Scientist: The target is a resolvase/invertase-type recombinase catalytic domain-containing protein from Cyanophyceae: MFVPLRKAVEILGFHPNTLRKYADEGKIKSIKNEAGQRLYDVQSYINGATRTSLVCYCRVSSTKQRDDLDRQVNFMYSFYPEAEIIKDIGSGLNFKRKGLKTILDRLLQGDKLTLVVAHRDRLCRFGFELIQYMVERNGGQIMVLDQTVHSPESELTADLLSILHIFSCRMHGLRKYSKKIKEDKNLPHNGAEENH

The starting nanobody is: EVQLVESGGRLVRTGGSLRLSCAASGFTFGIDVMGWFRQAPGKEREVVAAIRISDGRTWHADFVKGRFTISRDNAKNTVYLQMNSLKPEDTAVYYCAARLSVRYQPGGKAPLYWGQGTQVTVSS

Here is the predicted structure of the unmutated complex.
């Protein structure tokens, strides 16, 4: 069913310019009537968007932040009751987090996910765009509820010091101890030292 | 694109009752969850209750269970919060919030829509 721009805005909730752009790009099917008005196939767009599994991911860096984790979980449960909630306690630098590993394993199996996070840094400190690429390659998306950077100063400071420490050790070790390849403990160890 | 207007906040005595209302307008077709949040001075905003529009399923926070009830006017895009047995710790600004269905939130943006808030004050 094809509807005019105003109705399509009402149904889909996009800004009119976004709808025009999507129609120009072919992301939403459109036709023009005899008067030159563009009509939008909103039903076809809605049908194409309905197959994604919905996953809410919640994370804090340490068990001392348990109350903040509970707030994230309560919010996600209340406003995304249809979603699977996956949670972690661990640094945003630690890619061995159990919950994150589950998400990555599903993406590697080809799962189409809509992944909801409160902020970008809840997912990871670095590599957000790589995970976003994996999600989007399978036809899913990452939804960020608050696009501003939101990281407790203590998490950011600890993560930065961990990175600087690892680089310093690797540079020093490469020159003096090439046979003694330092285990990759320092990255996960520094990021997981509270390991609870 | 969605506007939410709260009403009904006022001063009440401990043990009293109050009913808050939230009327939605604009792109209400895509709203699939509505709810109430509250924020006391110096505290973080917290979810109080929520209702799924399609089937009327409700959720209430443990700290208000048995005292507060969220409900919806099926004919209108209006939700209510019936607050009974009010305590001084219920004093806060109460915000209405609405979620659009995921299918209406492309491009990785999933903001909640918020009202301006209504002040509830519970006196000793």

How does it sit?

Colleague: Numbering each chain sequentially, binder Val33, Phe37, Ala50, Ala97, Arg99 and Leu112 gather around Phe79 on a target helix. CDR3 also reaches the target strand spanning Gln141 to Val144, while CDR1 meets target Glu10 through Gly13. All structures and binding effects here are computed, not measured.

Scientist: Say we put V33Y/R99W into the binder. Gain, loss, or no real change?

Colleague: A predicted loss. Binder Val33 and Arg99 both touch target Phe79, and the arginine also hydrogen-bonds to its backbone and forms a salt bridge with target Glu82. The candidate has no reliable pose. Tryptophan cannot keep that charge pair, but either replacement could be responsible.

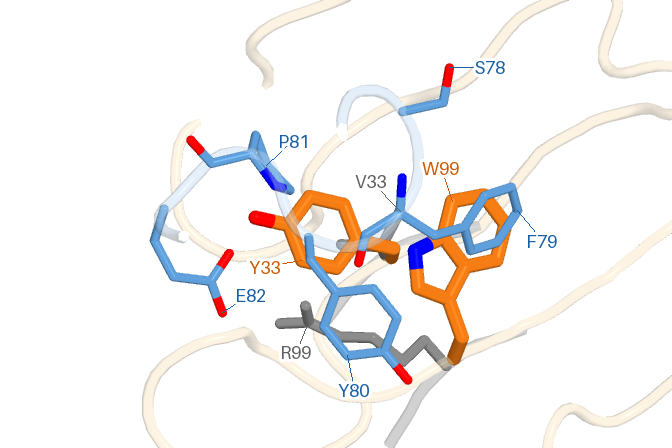
V33Y/R99W is overlaid on the starting pose near target Phe79 and Glu82, with old side chains gray, new ones orange and target residues blue. Throughout, dashed lines are the polar contacts of just the one model drawn; the text counts only contacts that most of the models share.

Scientist: Is K109T predicted to bind more strongly?

Colleague: No, it is predicted to bind more weakly. Lys109 in CDR3 only grazes target Val144, and the threonine's placement is uncertain, so the contacts don't explain why.

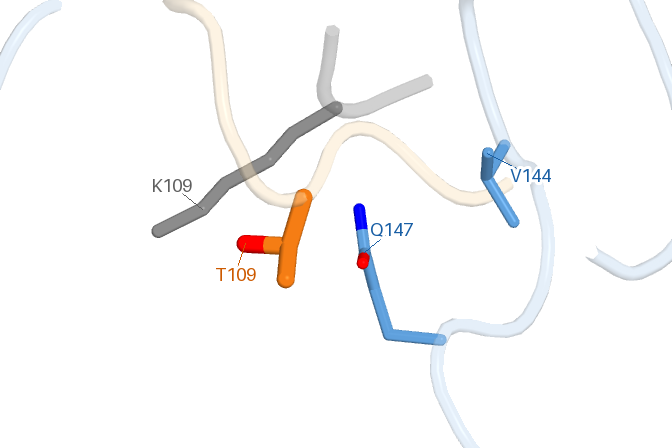
K109T is overlaid on the starting pose near target Val144 and Gln147.

Scientist: Assume F27M/R99Y is introduced. Does predicted binding drop?

Colleague: Yes, it's predicted to drop. Phe27 in CDR1 rests against target Glu10 through Gly13, and neither new residue can be placed with confidence. Losing binder Arg99's salt bridge is again a plausible cause, though the methionine's effect can't be separated.

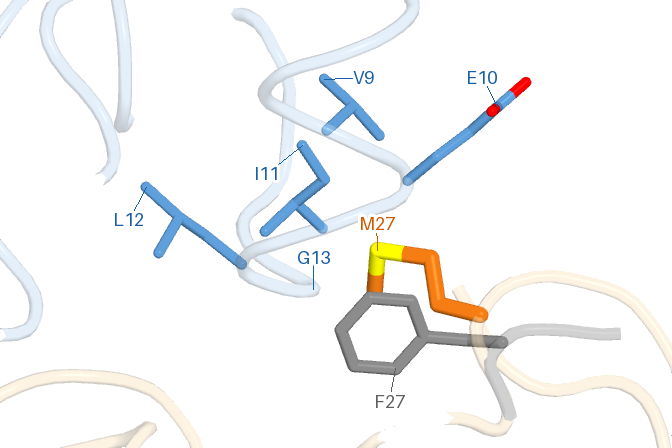
F27M is shown beside target Val9 through Gly13.

Scientist: Can A110V be regarded as beneficial?

Colleague: No, it is predicted to be detrimental. Ala110 in CDR3 lies against target Met143. No dependable pose emerges with valine, whose branched side chain may be too wide so near the strand.

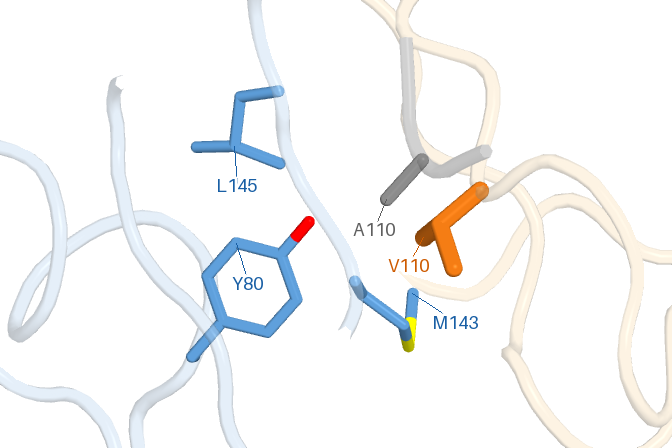
A110V is overlaid on the starting pose near target Met143 and Leu145.

Scientist: How does A50Y fare against the current lead?

Colleague: It is predicted to fare worse. Ala50 in CDR2 fits its methyl group against target Ser78 and Phe79. The candidate's geometry is unresolved, but a tyrosine ring probably needs more room than the helix leaves.

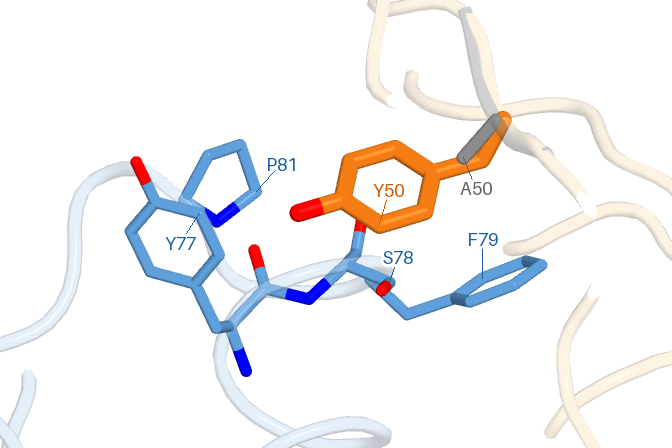
A50Y is overlaid on the starting pose near target Ser78 and Phe79.

Scientist: Say we make G35L. Gain, loss, or no real change?

Colleague: A computed loss. Gly35 in CDR1 just brushes target Phe79. Leucine yields no trustworthy pose, and it may intrude on the space that ring occupies.

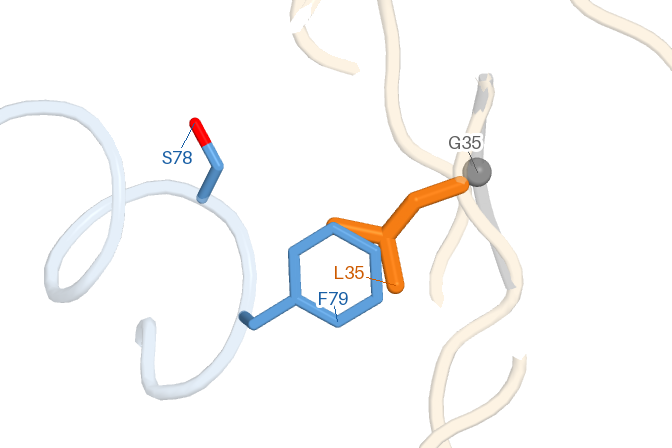
G35L is overlaid on the starting pose near target Ser78 and Phe79.

Scientist: Is F27L expected to bind more strongly?

Colleague: Yes, predicted binding is stronger, and it becomes the current lead. Where phenylalanine spreads across target Glu10 through Gly13, leucine settles on Ile11 alone. Binder Phe29 now meets target Ile46, binder Val102 meets target Tyr80, and binder Tyr104 hydrogen-bonds to the target's Ile11 backbone. Meanwhile, binder Pro106 leaves target Phe14, and binder Gly108 loses its backbone bond with target Val144. The smaller hydrophobic residue may let the loops settle more favorably overall.

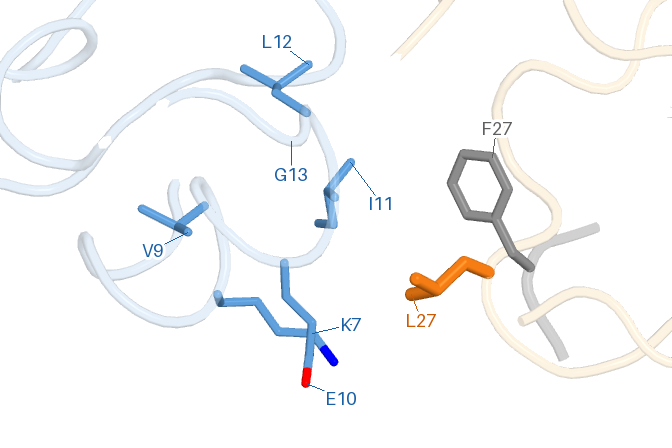
F27L is shown beside target Glu10, Ile11, Leu12 and Gly13.

Scientist: Assume A50Y is added to this lead. Is binding predicted to drop?

Colleague: Yes, it's predicted to drop sharply. Binder Ala50 still sits against target Ser78 and Phe79, and tyrosine again leaves the pose uncertain. The likely crowding seems to persist with F27L in place.

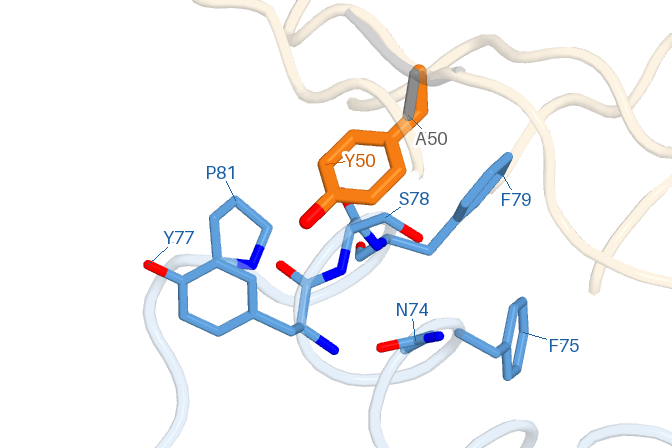
A50Y is overlaid on the lead's pose near target Tyr77, Ser78 and Phe79.

Scientist: Can K109Y be considered helpful?

Colleague: No, it is predicted to be very harmful. Binder Lys109 now skims target Gln147, and the tyrosine candidate has no convincing pose. With threonine also losing, the lysine's charge or flexibility may matter in ways its contacts don't reveal.

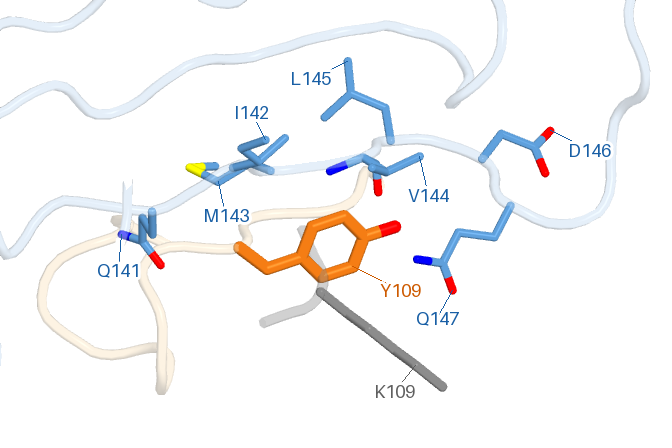
K109Y is overlaid on the lead's pose along target Gln141 through Gln147.

Scientist: How does R99S compare with the current lead?

Colleague: It is predicted to fare far worse. Binder Arg99 lies against target Phe79 and Tyr80, bonds to the Phe79 backbone and pairs with Glu82. Serine can't be reliably positioned, but it is short and neutral, so it probably cannot do those jobs. This time the replacement at 99 stands alone.

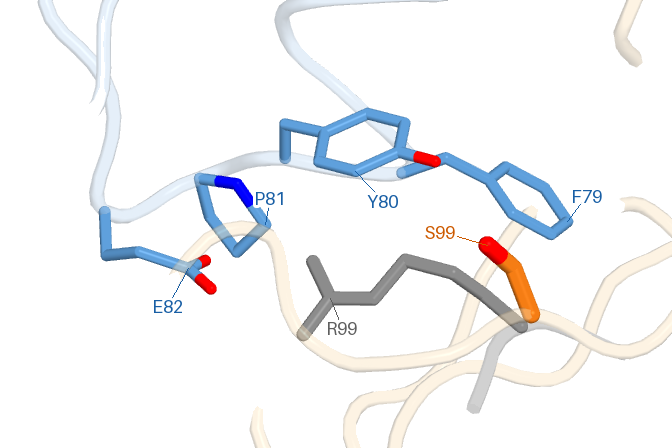
R99S is overlaid on the lead's pose near target Phe79, Tyr80 and Glu82.

Scientist: Say we introduce A50H/R103M. Gain, loss, or no real change?

Colleague: A large predicted loss. In the lead, CDR3's Arg103 touches target Tyr45 and Ile46 and hydrogen-bonds to the Gly48 backbone. The new contacts are unclear. Methionine's side chain cannot donate that bond, and histidine adds bulk where binder Ala50 meets the helix, so either could hurt.

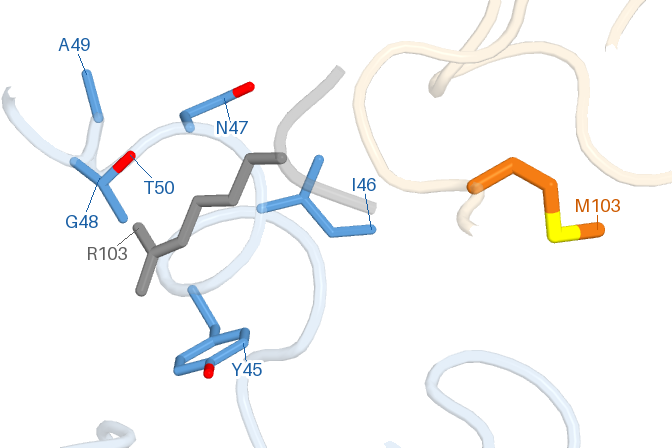
R103M is overlaid on the lead's pose near target Tyr45, Ile46 and Gly48.

Scientist: Is A98K/V102Y predicted to bind more strongly?

Colleague: No, predicted binding is much weaker. In CDR3, Ala98 lightly touches target Phe79, while Val102 nestles among target Leu54, Tyr80 and Met143. No credible pose results. A long, charged lysine or a large ring might each disturb these hydrophobic surroundings.

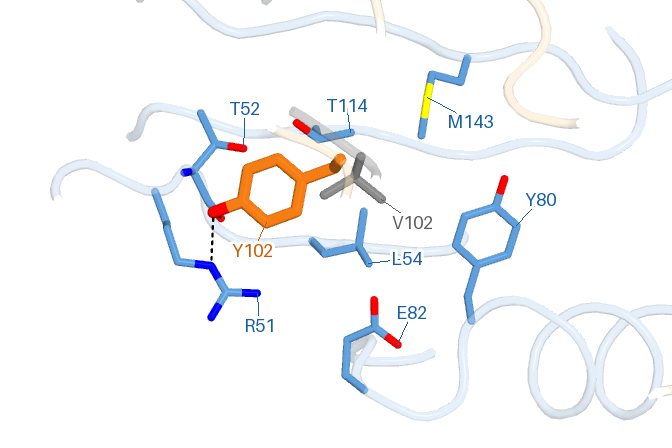
V102Y is shown with target Leu54, Tyr80 and Met143.

Scientist: Assume W59M/V102M is introduced. Is binding expected to drop?

Colleague: Yes, it's expected to drop steeply. Trp59 in CDR2 covers target Asn74, Tyr77 and Ser78, and methionine trades Asn74 for Pro81. Binder Met102 keeps valine's partners and adds target Thr114. Elsewhere, binder Val47 loses target Phe79, and binder Tyr104 loses its bond to target Ile11. Flexible chains may brace the interface less well than a broad ring and a compact branch, though neither replacement is isolated.

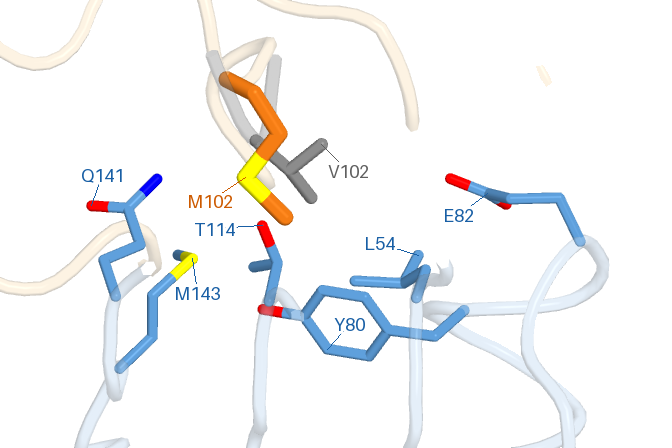
V102M is shown with target Leu54, Tyr80, Thr114 and Met143.

Scientist: Can V102I/P111I be regarded as beneficial?

Colleague: Yes, it is predicted to help, and both replacements join the current lead. Binder Ile102 keeps target Leu54, Tyr80 and Met143, perhaps filling that patch more fully. In CDR3, Pro111 grazes target Leu145, whereas Ile111 makes no lasting contact, but neighboring Ala110 now reaches Leu145. Binder Phe29 loses target Ile11 and Ile46, and binder Tyr104 loses its Ile11 bond. Better filling, a loop freed from proline, or both could explain the gain.

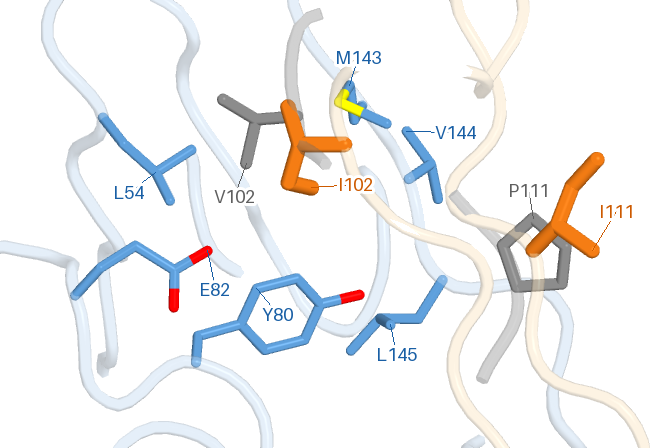
V102I/P111I is shown with target Leu54, Tyr80, Met143 and Leu145.

Scientist: How does G107P fare against that lead?

Colleague: It is predicted to fare better, and it is kept. Gly107 in CDR3 only skirts target Tyr22 and Gln141, while proline rests against target Phe14. Its ring offers a hydrophobic surface and may also steady the loop.

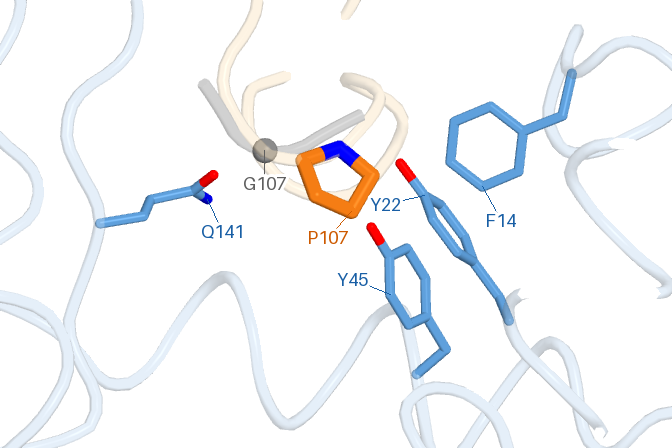
G107P is shown with target Phe14, Tyr22 and Gln141.

Scientist: Say we add P106Y/L112Y. Gain, loss, or no real change?

Colleague: A large computed loss. In CDR3, Pro106 brushes target Phe14 and Gln141, and Leu112 sits among target Phe75, Phe79 and Leu145. Neither tyrosine can be placed reliably. A larger, more polar residue may not suit that hydrophobic cluster, or removing proline may reshape the loop.

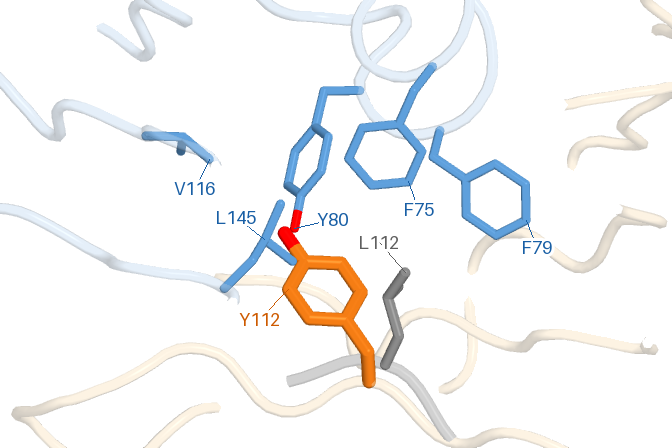
L112Y is overlaid on the lead's pose near target Phe75, Phe79 and Leu145.

Scientist: Which candidate ranks highest overall?

Colleague: F27L/V102I/G107P/P111I, which is predicted to bind far better than the start, with moderate confidence in its interface: EVQLVESGGRLVRTGGSLRLSCAASGLTFGIDVMGWFRQAPGKEREVVAAIRISDGRTWHADFVKGRFTISRDNAKNTVYLQMNSLKPEDTAVYYCAARLSIRYQPPGKAILYWGQGTQVTVSS

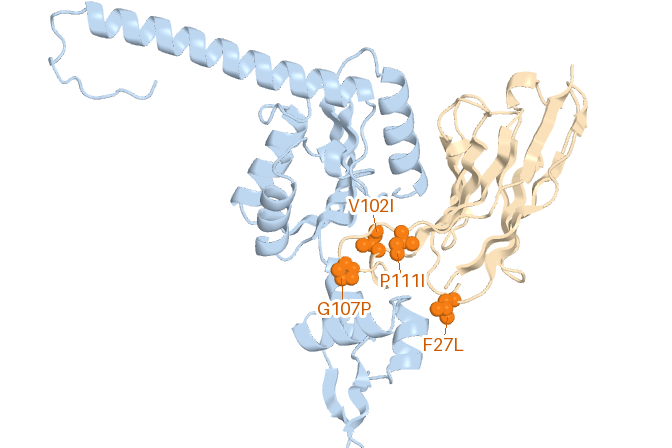
The final complex shows the target in pale blue and the binder in pale orange, with changed side chains as orange spheres.

Scientist: What does this target want from a binder?

Colleague: The predictions favor a close hydrophobic fit around target Phe79, with small residues at binder positions 35 and 50 and Arg99 reaching target Glu82. The best design also retains binder Val33, Trp59, Arg103 and Leu112, though their replacements appear only in pairs.

They also favor leucine at binder 27, though it ends without a clear contact, proline at 107 against target Phe14, and isoleucines at 102 and 111 together. Along the strand, binder Gly108 and Ala110 make backbone hydrogen bonds with target Val144, and the lysine between them is best retained. The predictions argue against adding bulk at binder 35, 50 or 110, removing Arg99, or assuming that a residue with little contact is free to change.